The target was a DUF1922 domain-containing protein from unclassified Candidatus Bathyarchaeota.

Target sequence: MYLVIICHNCGQFLLAKTGQKTRRCPYCETRLVLDKAKKVAHTKTAQEASSVIRALKRKNSVGSL

Starting antibody Fv, numbered sequentially along each chain: VH: QVQLQESGGDLVKPGGSLRLSCAASGFTFSDYNMNWVRQAPGKGLEWLSSINYVGSDINYADSVKGRFTISRDNAKNSLYLQMNSLRAEDTAVYYCARTQITYGTGTFIDYWGQGTLVTVSS VL: QSALTQPPSASGSPGQSVTISCTGTSSDVGRMKYLSWYQQHPGKAPKLMIYEVTKRPSGVPDRFSGSKSGNTASLTVSGLQAEDEADYFCSSLARKGTWVFGGGTKLTVL

A model of the two together, with the target as the first chain:
């Protein structure tokens, strides 16, 4: 099981495994506490989580239209 | 209307302590990261400290690490800075400032208070 | 010493354009994508003018624009007006949730 979360420091979307307590942001290197992180999706696989992230980024790119 | 109001600036002697407060209104305070930034008279802006929206991630500039403590009380919509072992070089206007996050794209400081003056002098 | 370097001053005449630079060290180039610009009039708090290198918040005139080339960001003020006379600071998110400000540029309208 996977989570799509938002880095509280740099705002980037990340994936993480459920059951982990912390996750290092690959973009800004801050350590995230997953229990306290803002969660935007749960998925079964990492591939599904990555697909959600791509869809969220595409929506943000055209959201002003 | 986002409002940030600093208070607690005063004249103190070197080695003294002071506690600054920042009252927030016009937004959901518990959704935002917060900062303290200072500006010495006639000088530039110096970032001092940040605290994330739930208080689980706290960072300090090297110049104040070990002397200053940032905290927040989300129930009271308030940010604090405890300043100990004050020095003349801590003389500045102190601002509280809000961090905005645009999900998936970025982050920036978007609103500032009016500032409160701290003077450290014998 | 700041990891963001600005010229201490800039000047222009009314109606002209002025560009203020902000240069990061090589370790900060990737973080320049969070580059912001702030305007500060004497005795006032800073005001956000540009975020994420090029974006303007609502209420900021379009004569303020931002750009980046390599590790140098630029703020361009076109159609200079007297009220544009102020200090301008760049800022960027740095490692581990810290922020950096440039030393500031005093813009004089002649």
């Amino acid at each position: 099981m996977y989570l799509v979360i938002i880095c509280h420091n740099c705002g980037q979307f990340l994936l993480a495994k459920t059951g982990q307590k912390t996750r290092r942001c690959p973009y800004c290197e801050t350590r995230l506490v997953l229990d306290k992180a803002k969660k935007v999706a749960h998925t079964k696989t990492a591939q599904e989580a990555s697909s959600v992230i791509r869809a969220l980024k595409r929506k943000n790119s055209v959201g002003s239209l | 209307q986002v409002q940030l109001q600093e208070s607690g600036g005063d004249l103190v002697k070197p080695g003294g302590s002071l506690r600054l407060s920042c009252a927030a209104s016009g937004f959901t305070f518990s959704d935002y990261n917060m900062n303290w930034v200072r500006q010495a008279p006639g000088k530039g802006l110096e970032w001092l400290s940040s605290i994330n929206y739930v208080g689980s991630d706290i960072n300090y500039a090297d110049s104040v690490k070990g002397r200053f403590t940032i905290s927040r009380d989300n129930a009271k919509n308030s940010l604090y800075l405890q300043m100990n072992s004050l020095r003349a070089e801590d003389t500045a206007v102190y601002y509280c400032a809000r961090t905005q996050i645009t999900y998936g794209t970025g982050t920036f400081i978007d609103y500032w208070g009016q500032g409160t003056l701290v003077t450290v002098s014998s | 010493q700041s990891a963001l370097t600005q010229p201490p001053s800039a000047s222009g005449s009314p109606g002209q354009s002025v560009t203020i630079s902000c240069t990061g060290t090589s370790s900060d180039v990737g973080r320049m994508k969070y580059l912001s610009w702030y305007q500060q009039h004497p005795g006032k708090a800073p005001k956000l003018m540009i975020y994420e290198v090029t974006k303007r918040p609502s209420g900021v005139p379009d004569r303020f624009s931002g750009s980046k080339s390599g590790n140098t960001a630029s703020l361009t003020v076109s159609g200079l007006q007297a009220e544009d006379e102020a200090d301008y600071f760049c800022s960027s998110l740095a490692r581990k949730g810290t922020w950096v400000f440039g030393g500031g540029t005093k813009l004089t309208v002649l």

All structures and binding outcomes here were predicted by computation, and none was measured experimentally.

## Round 1

The substitutions were heavy-chain Thr102Ile and light-chain Tyr51Gly and Lys96Ser. Thr102 had grazed target Gly11, Lys96 had grazed target Cys28, and Tyr51 had no stable contact. Together they kept predicted affinity at baseline and were dropped.

Light-chain Arg31 gained a salt bridge to target Glu29, and contacts formed with target Val62 and Leu65. Lost heavy-chain contacts with target His8 and Lys36 may have offset these gains.

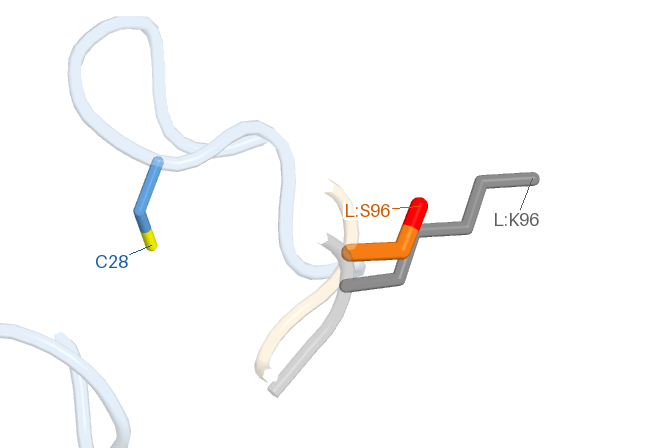
Light-chain Lys96Ser with target Cys28, showing the old side chain in gray, the new in orange and the target in blue. Only one of the repeated predictions is pictured each time, with dashes for its possible hydrogen bonds; a bond that most other predictions lack is treated as absent in the text.

## Round 2

The heavy chain received Asp57Thr, Gly104Trp and Thr105Ser. Asp57 had hydrogen-bonded to target His8 and Thr30, and the backbones of Gly104 and Thr105 to target Gly11 and Gln12.

Introducing them brought a decline in predicted binding. The binder could not be placed reliably, perhaps because tryptophan crowded a close backbone approach.

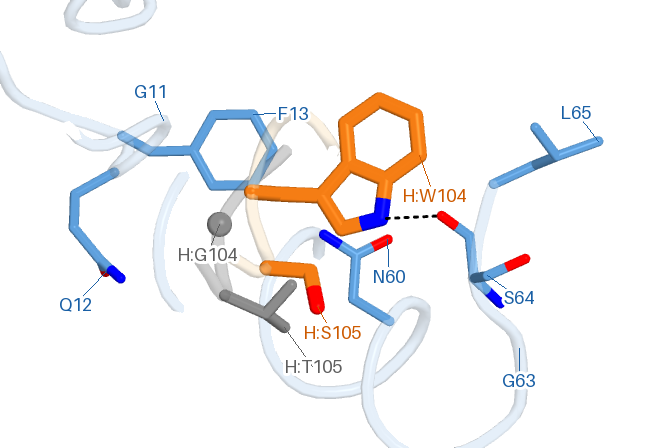
Heavy-chain Gly104Trp and Thr105Ser with target residues including Gly11, Gln12 and Phe13.

## Round 3

Next came heavy-chain Tyr103His, Thr105Ser and Gly106Asn. Tyr103 had rested against target Ile6 and Phe13, Thr105 had bonded to target Gln12, and Gly106 had skimmed target Cys10 through Gln12.

The prediction read as a probable loss in affinity. The pose was uncertain, but the smaller, more polar histidine may have covered the hydrophobic patch poorly.

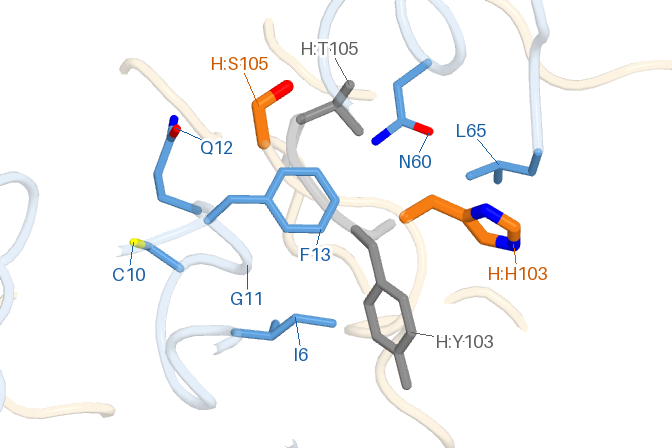
Heavy-chain Tyr103His and Thr105Ser with target residues including Ile6, Gln12 and Phe13.

## Round 4

Heavy-chain Gly104Thr alone replaced the glycine whose backbone paired with that of target Gly11. The model expected binding to fall.

No dependable complex emerged. As with tryptophan, the loop probably lacked room for a side chain or needed glycine's backbone flexibility.

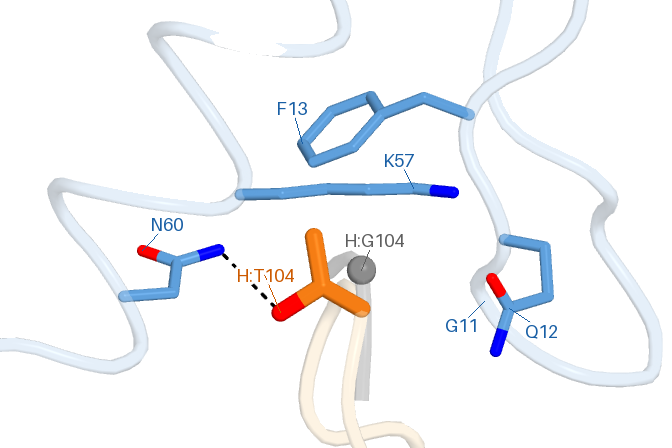
Heavy-chain Gly104Thr with target residues including Gly11, Gln12 and Phe13.

## Round 5

Heavy-chain Asp57Glu accompanied light-chain Arg95Ser and Lys96Asn. Asp57 had held target His8 and Thr30, Arg95 had formed a salt bridge with target Glu29, and Lys96 had brushed target Cys28.

The variant was predicted to be a looser partner. Its placement was unresolved, though removing a charge pair and lengthening the acid were both plausible costs.

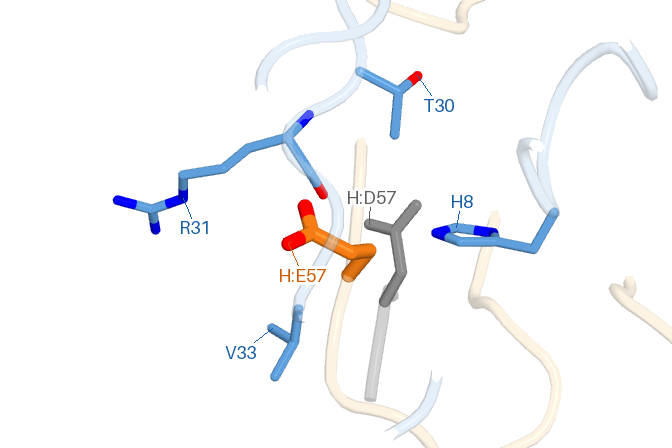
Heavy-chain Asp57Glu with target His8, Thr30, Arg31 and Val33.

## Round 6

Heavy-chain Asn52Arg and Ile101Lys replaced two residues lying against target His8, and light-chain Tyr34Trp replaced one against target Cys10. The set lowered predicted affinity relative to the working design.

The new contacts could not be assigned. Two long cations and a larger ring may have overfilled the site.

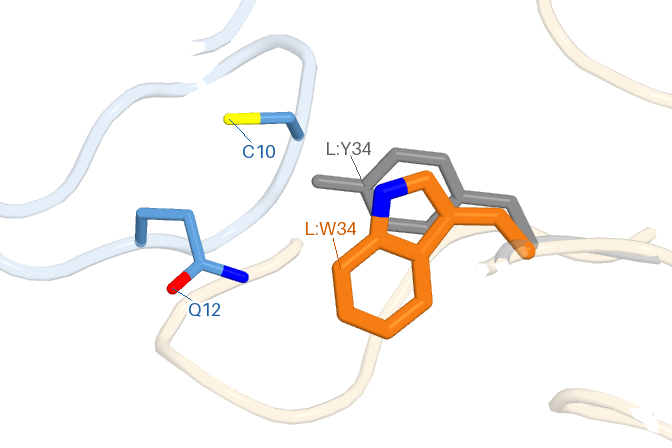
Light-chain Tyr34Trp, overlaid on the earlier design's pose, with target Cys10 and Gln12.

## Round 7

This round combined heavy-chain Ser56Asn and Asp57Trp with light-chain Gly97Ala. Ser56 had contacted target Lys36, Asp57 had bonded to target His8 and Thr30, and Gly97 had just reached target Asn9.

The result was a decline in modelled binding, with no settled pose. Tryptophan probably could not replace the carboxylate's hydrogen bonds.

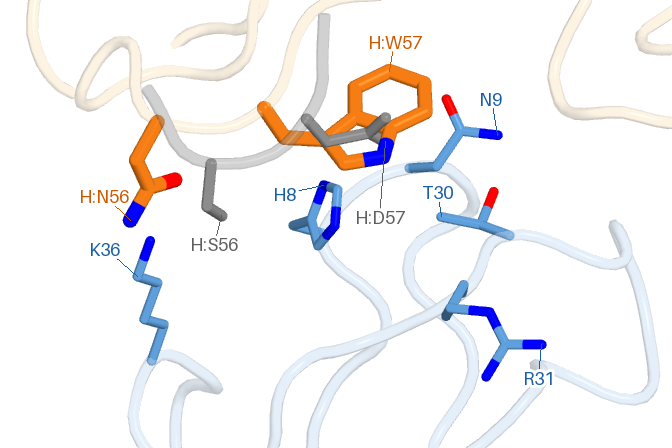
Heavy-chain Asp57Trp and Ser56Asn with target residues including His8, Thr30 and Lys36.

## Round 8

Three tyrosines changed through heavy-chain Tyr53Glu and Tyr103Asn and light-chain Tyr34Phe. They had packed against target His8, the Ile6/Phe13 patch and Cys10, respectively, and Tyr53 had also bonded to the target backbone at Lys36 and Lys38.

The prediction pointed to a probable loss in affinity. The geometry was unreliable, but removing two aromatic rings likely cost packing.

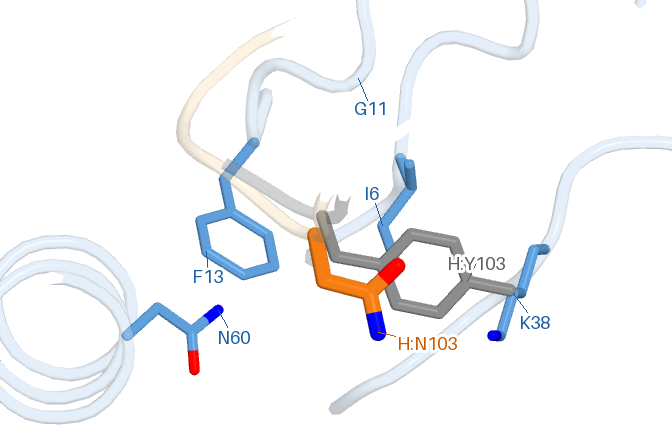
Heavy-chain Tyr103Asn with target residues including Ile6, Phe13 and Lys38.

## Round 9

Heavy-chain Asp57Glu returned with light-chain Tyr34Arg and Leu93Ile. Asp57 had engaged target His8 and Thr30, while both light-chain residues had lain against target Cys10.

Binding was expected to fall. No trustworthy pose resulted, and the longer acid or a charge beside the cysteine could have been responsible.

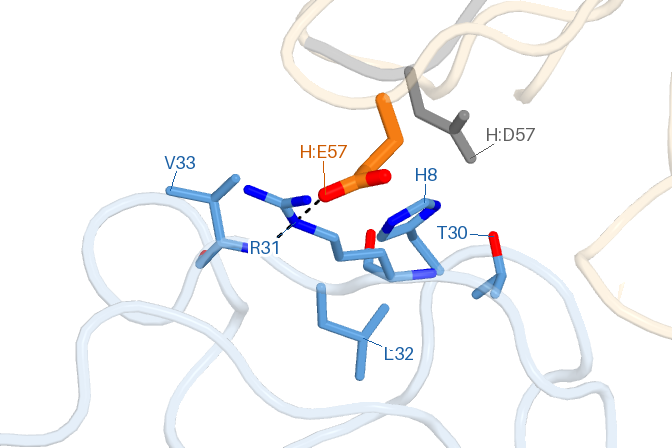
Heavy-chain Asp57Glu with target residues including His8, Thr30 and Leu32.

## Round 10

The starting design, still unchanged, received heavy-chain Thr102Ile and light-chain Gly30Val and Tyr34Phe. Thr102 had grazed target Gly11, Gly30 had no consistent partner, and Tyr34 had contacted target Cys10. The variant was predicted to be a tighter partner and became the working design.

Phe34 packed against target Cys10, Gln12 and Tyr27, suggesting that the ring settled better without its hydroxyl, although no substitution was isolated. Ile102 and Val30 added no contacts. Light-chain Arg31 formed a salt bridge with target Glu29, while some contacts with target His8, Asn9 and Lys36 were lost.

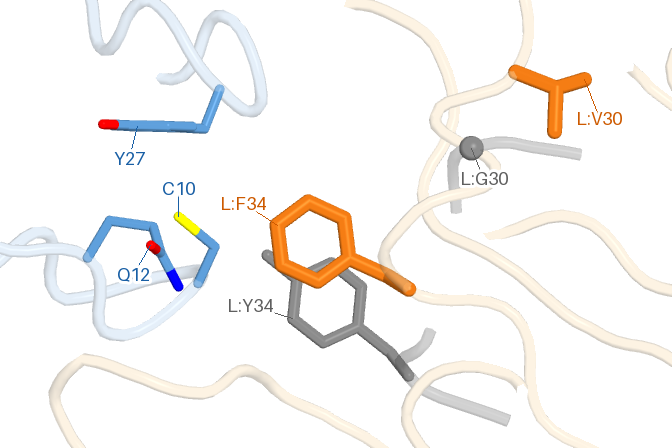
Light-chain Tyr34Phe and Gly30Val with target Cys10, Gln12 and Tyr27.

## Round 11

Light-chain Gly97Leu replaced a glycine that now shared a backbone hydrogen bond with target Cys28. It lowered predicted affinity against the working design.

Leucine packed against target Asn9, but the bond disappeared, as did one from light-chain Lys96 to target Glu29. The added bulk probably displaced the loop's backbone.

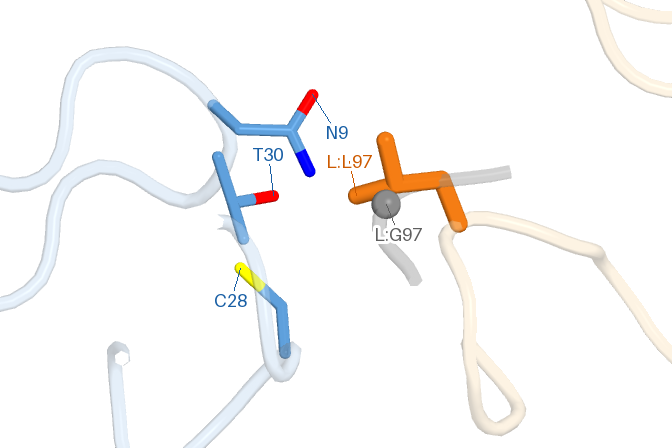
Light-chain Gly97Leu with target Asn9, Cys28 and Thr30.

## Round 12

Light-chain Tyr51Gly was tried alone, at a framework position without lasting target contact. Introducing it gave a large improvement in predicted binding, and it was carried forward.

Gly51 only brushed target Leu65, but light-chain Lys55 gained a hydrogen bond to the backbone of target Val62. Removing the ring likely made room for the target's C-terminal tail. In round 1, different accompanying residues may have masked this benefit.

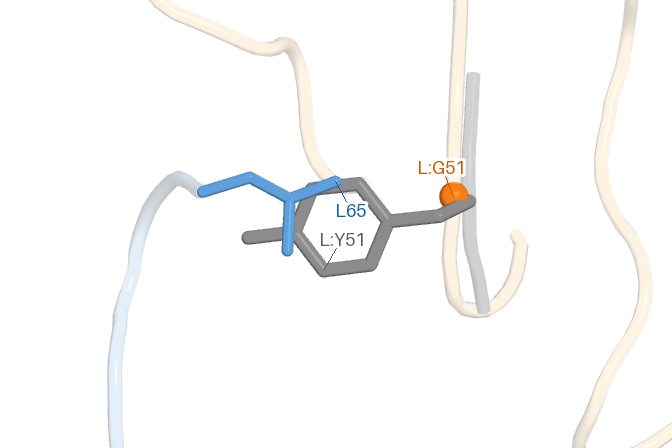
Light-chain Tyr51Gly with target Leu65.

## Round 13

Light-chain Leu93Ile altered a residue resting on target Cys10. The prediction suggested no real difference, so leucine stayed.

Isoleucine contacted target Cys28 instead, apparently an even trade between side chains of equal size.

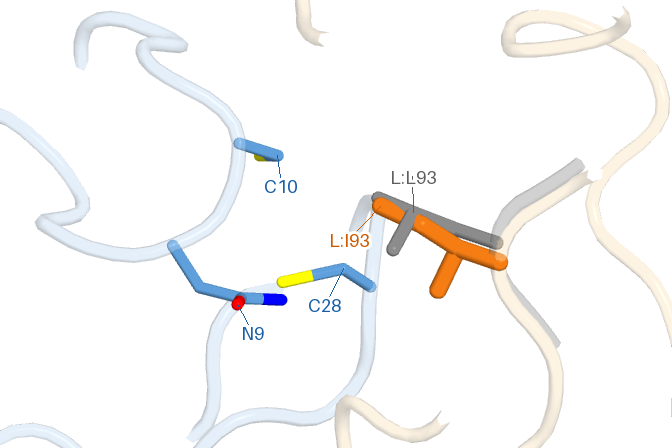
Light-chain Leu93Ile with target Asn9, Cys10 and Cys28.

## Round 14

Heavy-chain Tyr103Asn joined light-chain Lys55Gln and Gly97Glu. Tyr103 had covered target Ile6, Phe13 and Lys38, Lys55 had held the target's tail, and Gly97 had bonded to target Cys28. The model expected binding to fall sharply.

The pose shifted: Asn103 merely grazed target Ser50, Gln55 lost the tail, and Glu97 bonded to target Asn60. Disturbing three anchors at once probably undid the original fit.

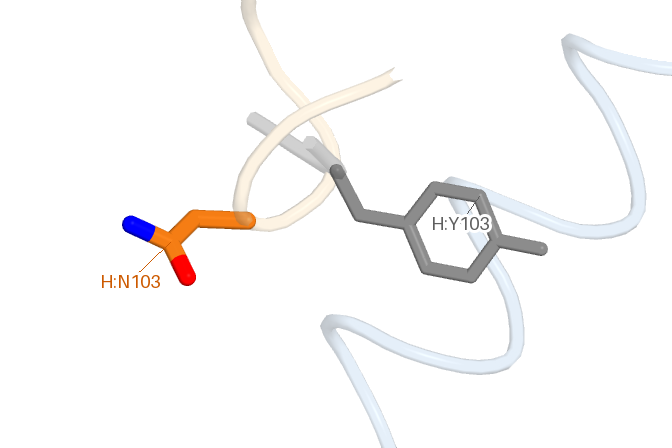
Heavy-chain Tyr103Asn, with the old binder overlaid on the new pose and no target residue near enough to draw.

## Round 15

The substitutions were heavy-chain Tyr53His and light-chain Arg56Glu and Pro57Thr. Tyr53 had lightly touched target His8, while Arg56 had held target Leu65 through a backbone bond and Pro57 had packed against it. The variant was predicted to be a far looser partner.

None of the new residues kept a stable contact, and heavy-chain Phe108 and light-chain Lys55 also lost tail contacts. Release of the tail was the likeliest cause, possibly helped by charge repulsion between glutamate and the target's C-terminus.

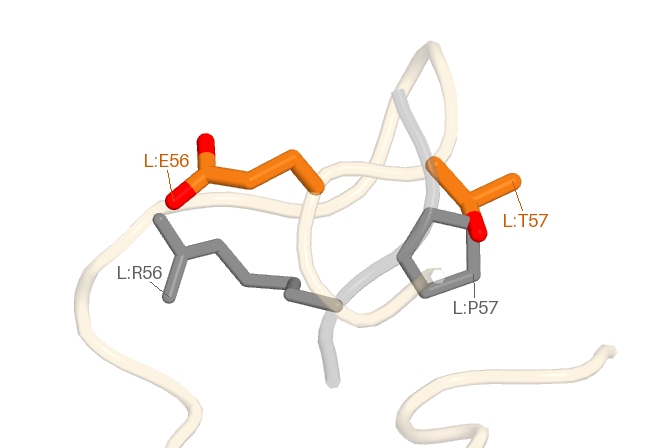
Light-chain Arg56Glu and Pro57Thr, with the old binder overlaid on the new pose and no target residue in drawing range.

## Round 16

The heavy chain received Asn52Tyr, Tyr103Arg and Gly106Leu. Asn52 had contacted target His8, Tyr103 had covered the target's Ile6/Phe13 patch, and Gly106 had skimmed target Cys10 and Gln12.

Predicted affinity dropped far below baseline, and the binder's placement became uncertain. A charge on the hydrophobic patch and extra bulk elsewhere may both have contributed.

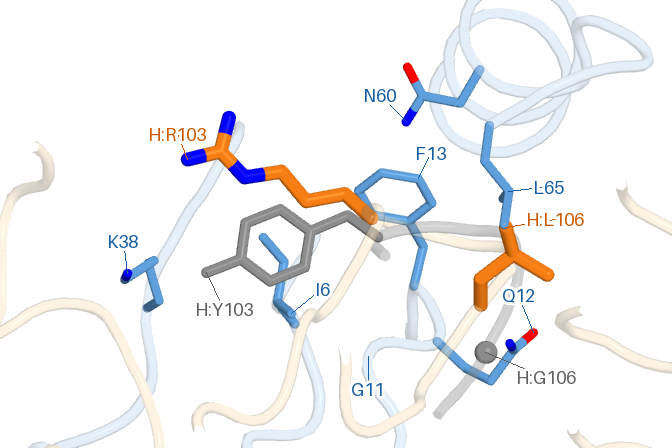
Heavy-chain Tyr103Arg and Gly106Leu with target residues including Ile6, Gln12, Phe13 and Lys38.

## Round 17

Light-chain Leu93Met replaced the leucine against target Cys10. It brought a large decline in predicted binding.

Methionine reached target Asn9, Cys10 and Cys28, so the contacts did not explain the loss. Since isoleucine was tolerated, the site may prefer a compact, branched side chain.

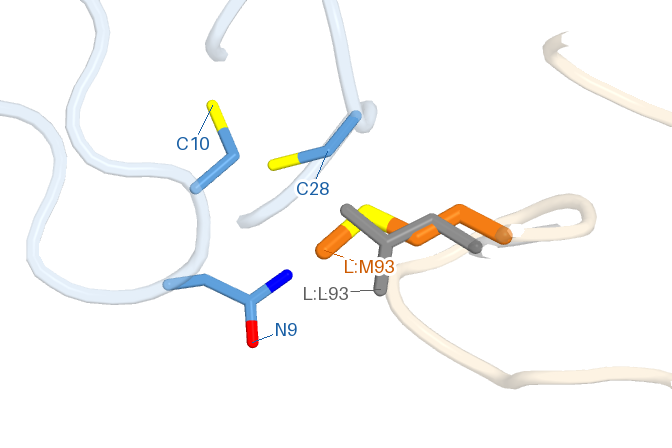
Light-chain Leu93Met with target Asn9, Cys10 and Cys28.

## Round 18

Heavy-chain Val54Gly and Thr99Ile came with light-chain Lys96Ser. Neither heavy-chain residue had a persistent contact, while the Lys96 backbone had bonded to target Glu29. The prediction indicated a probable gain in affinity, and all three were kept.

Ser96 preserved the backbone bond, Gly54 and Ile99 stayed off the target, and heavy-chain Tyr53 regained packing against target His8. The neighboring glycine may have let that ring settle, but the individual effects were not separated.

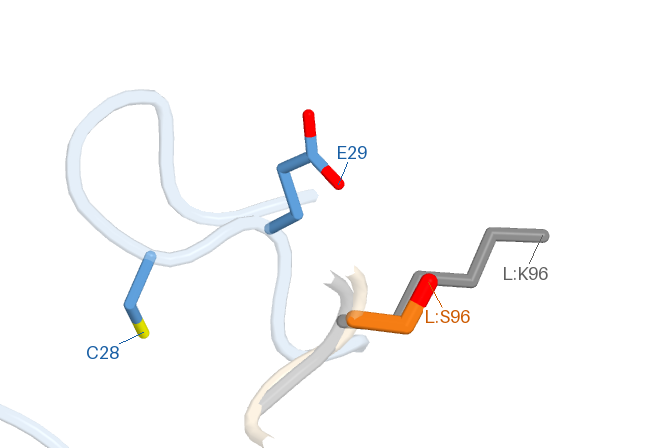
Light-chain Lys96Ser with target Cys28 and Glu29.

## The final design

The round 18 design was the best overall, predicted to bind far better than the start. It carried heavy-chain Val54Gly, Thr99Ile and Thr102Ile and light-chain Gly30Val, Tyr34Phe, Tyr51Gly and Lys96Ser.

Final sequence: VH: QVQLQESGGDLVKPGGSLRLSCAASGFTFSDYNMNWVRQAPGKGLEWLSSINYGGSDINYADSVKGRFTISRDNAKNSLYLQMNSLRAEDTAVYYCARIQIIYGTGTFIDYWGQGTLVTVSS VL: QSALTQPPSASGSPGQSVTISCTGTSSDVVRMKFLSWYQQHPGKAPKLMIGEVTKRPSGVPDRFSGSKSGNTASLTVSGLQAEDEADYFCSSLARSGTWVFGGGTKLTVL

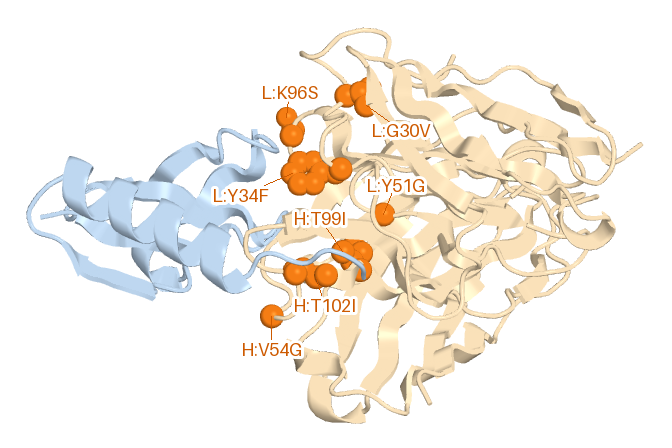
The whole final complex, with the target in pale blue, the binder in pale orange and side chains differing from the start as orange spheres.

## What the predictions favored

In the heavy chain, the predictions favored a large aromatic at 103 over target Ile6 and Phe13, glycine at 104 for backbone pairing with target Gly11, and Asn33, Asn52, Tyr53 and the short acid Asp57 around target His8. Every replacement of Asp57 or Tyr103 fared worse, though always alongside other substitutions.

In the light chain, they favored phenylalanine at 34 and a branched hydrophobe at 93 near target Cys10, arginines at 31 and 95 for target Glu29, and glycine at 97 beside target Cys28. The clearest single gain came from glycine at 51, which apparently let Lys55, Arg56 and Pro57 hold the target's tail.

The changes to avoid were bulk at heavy-chain 104 or light-chain 97, methionine at light-chain 93, and combinations that stripped aromatic packing or released the tail.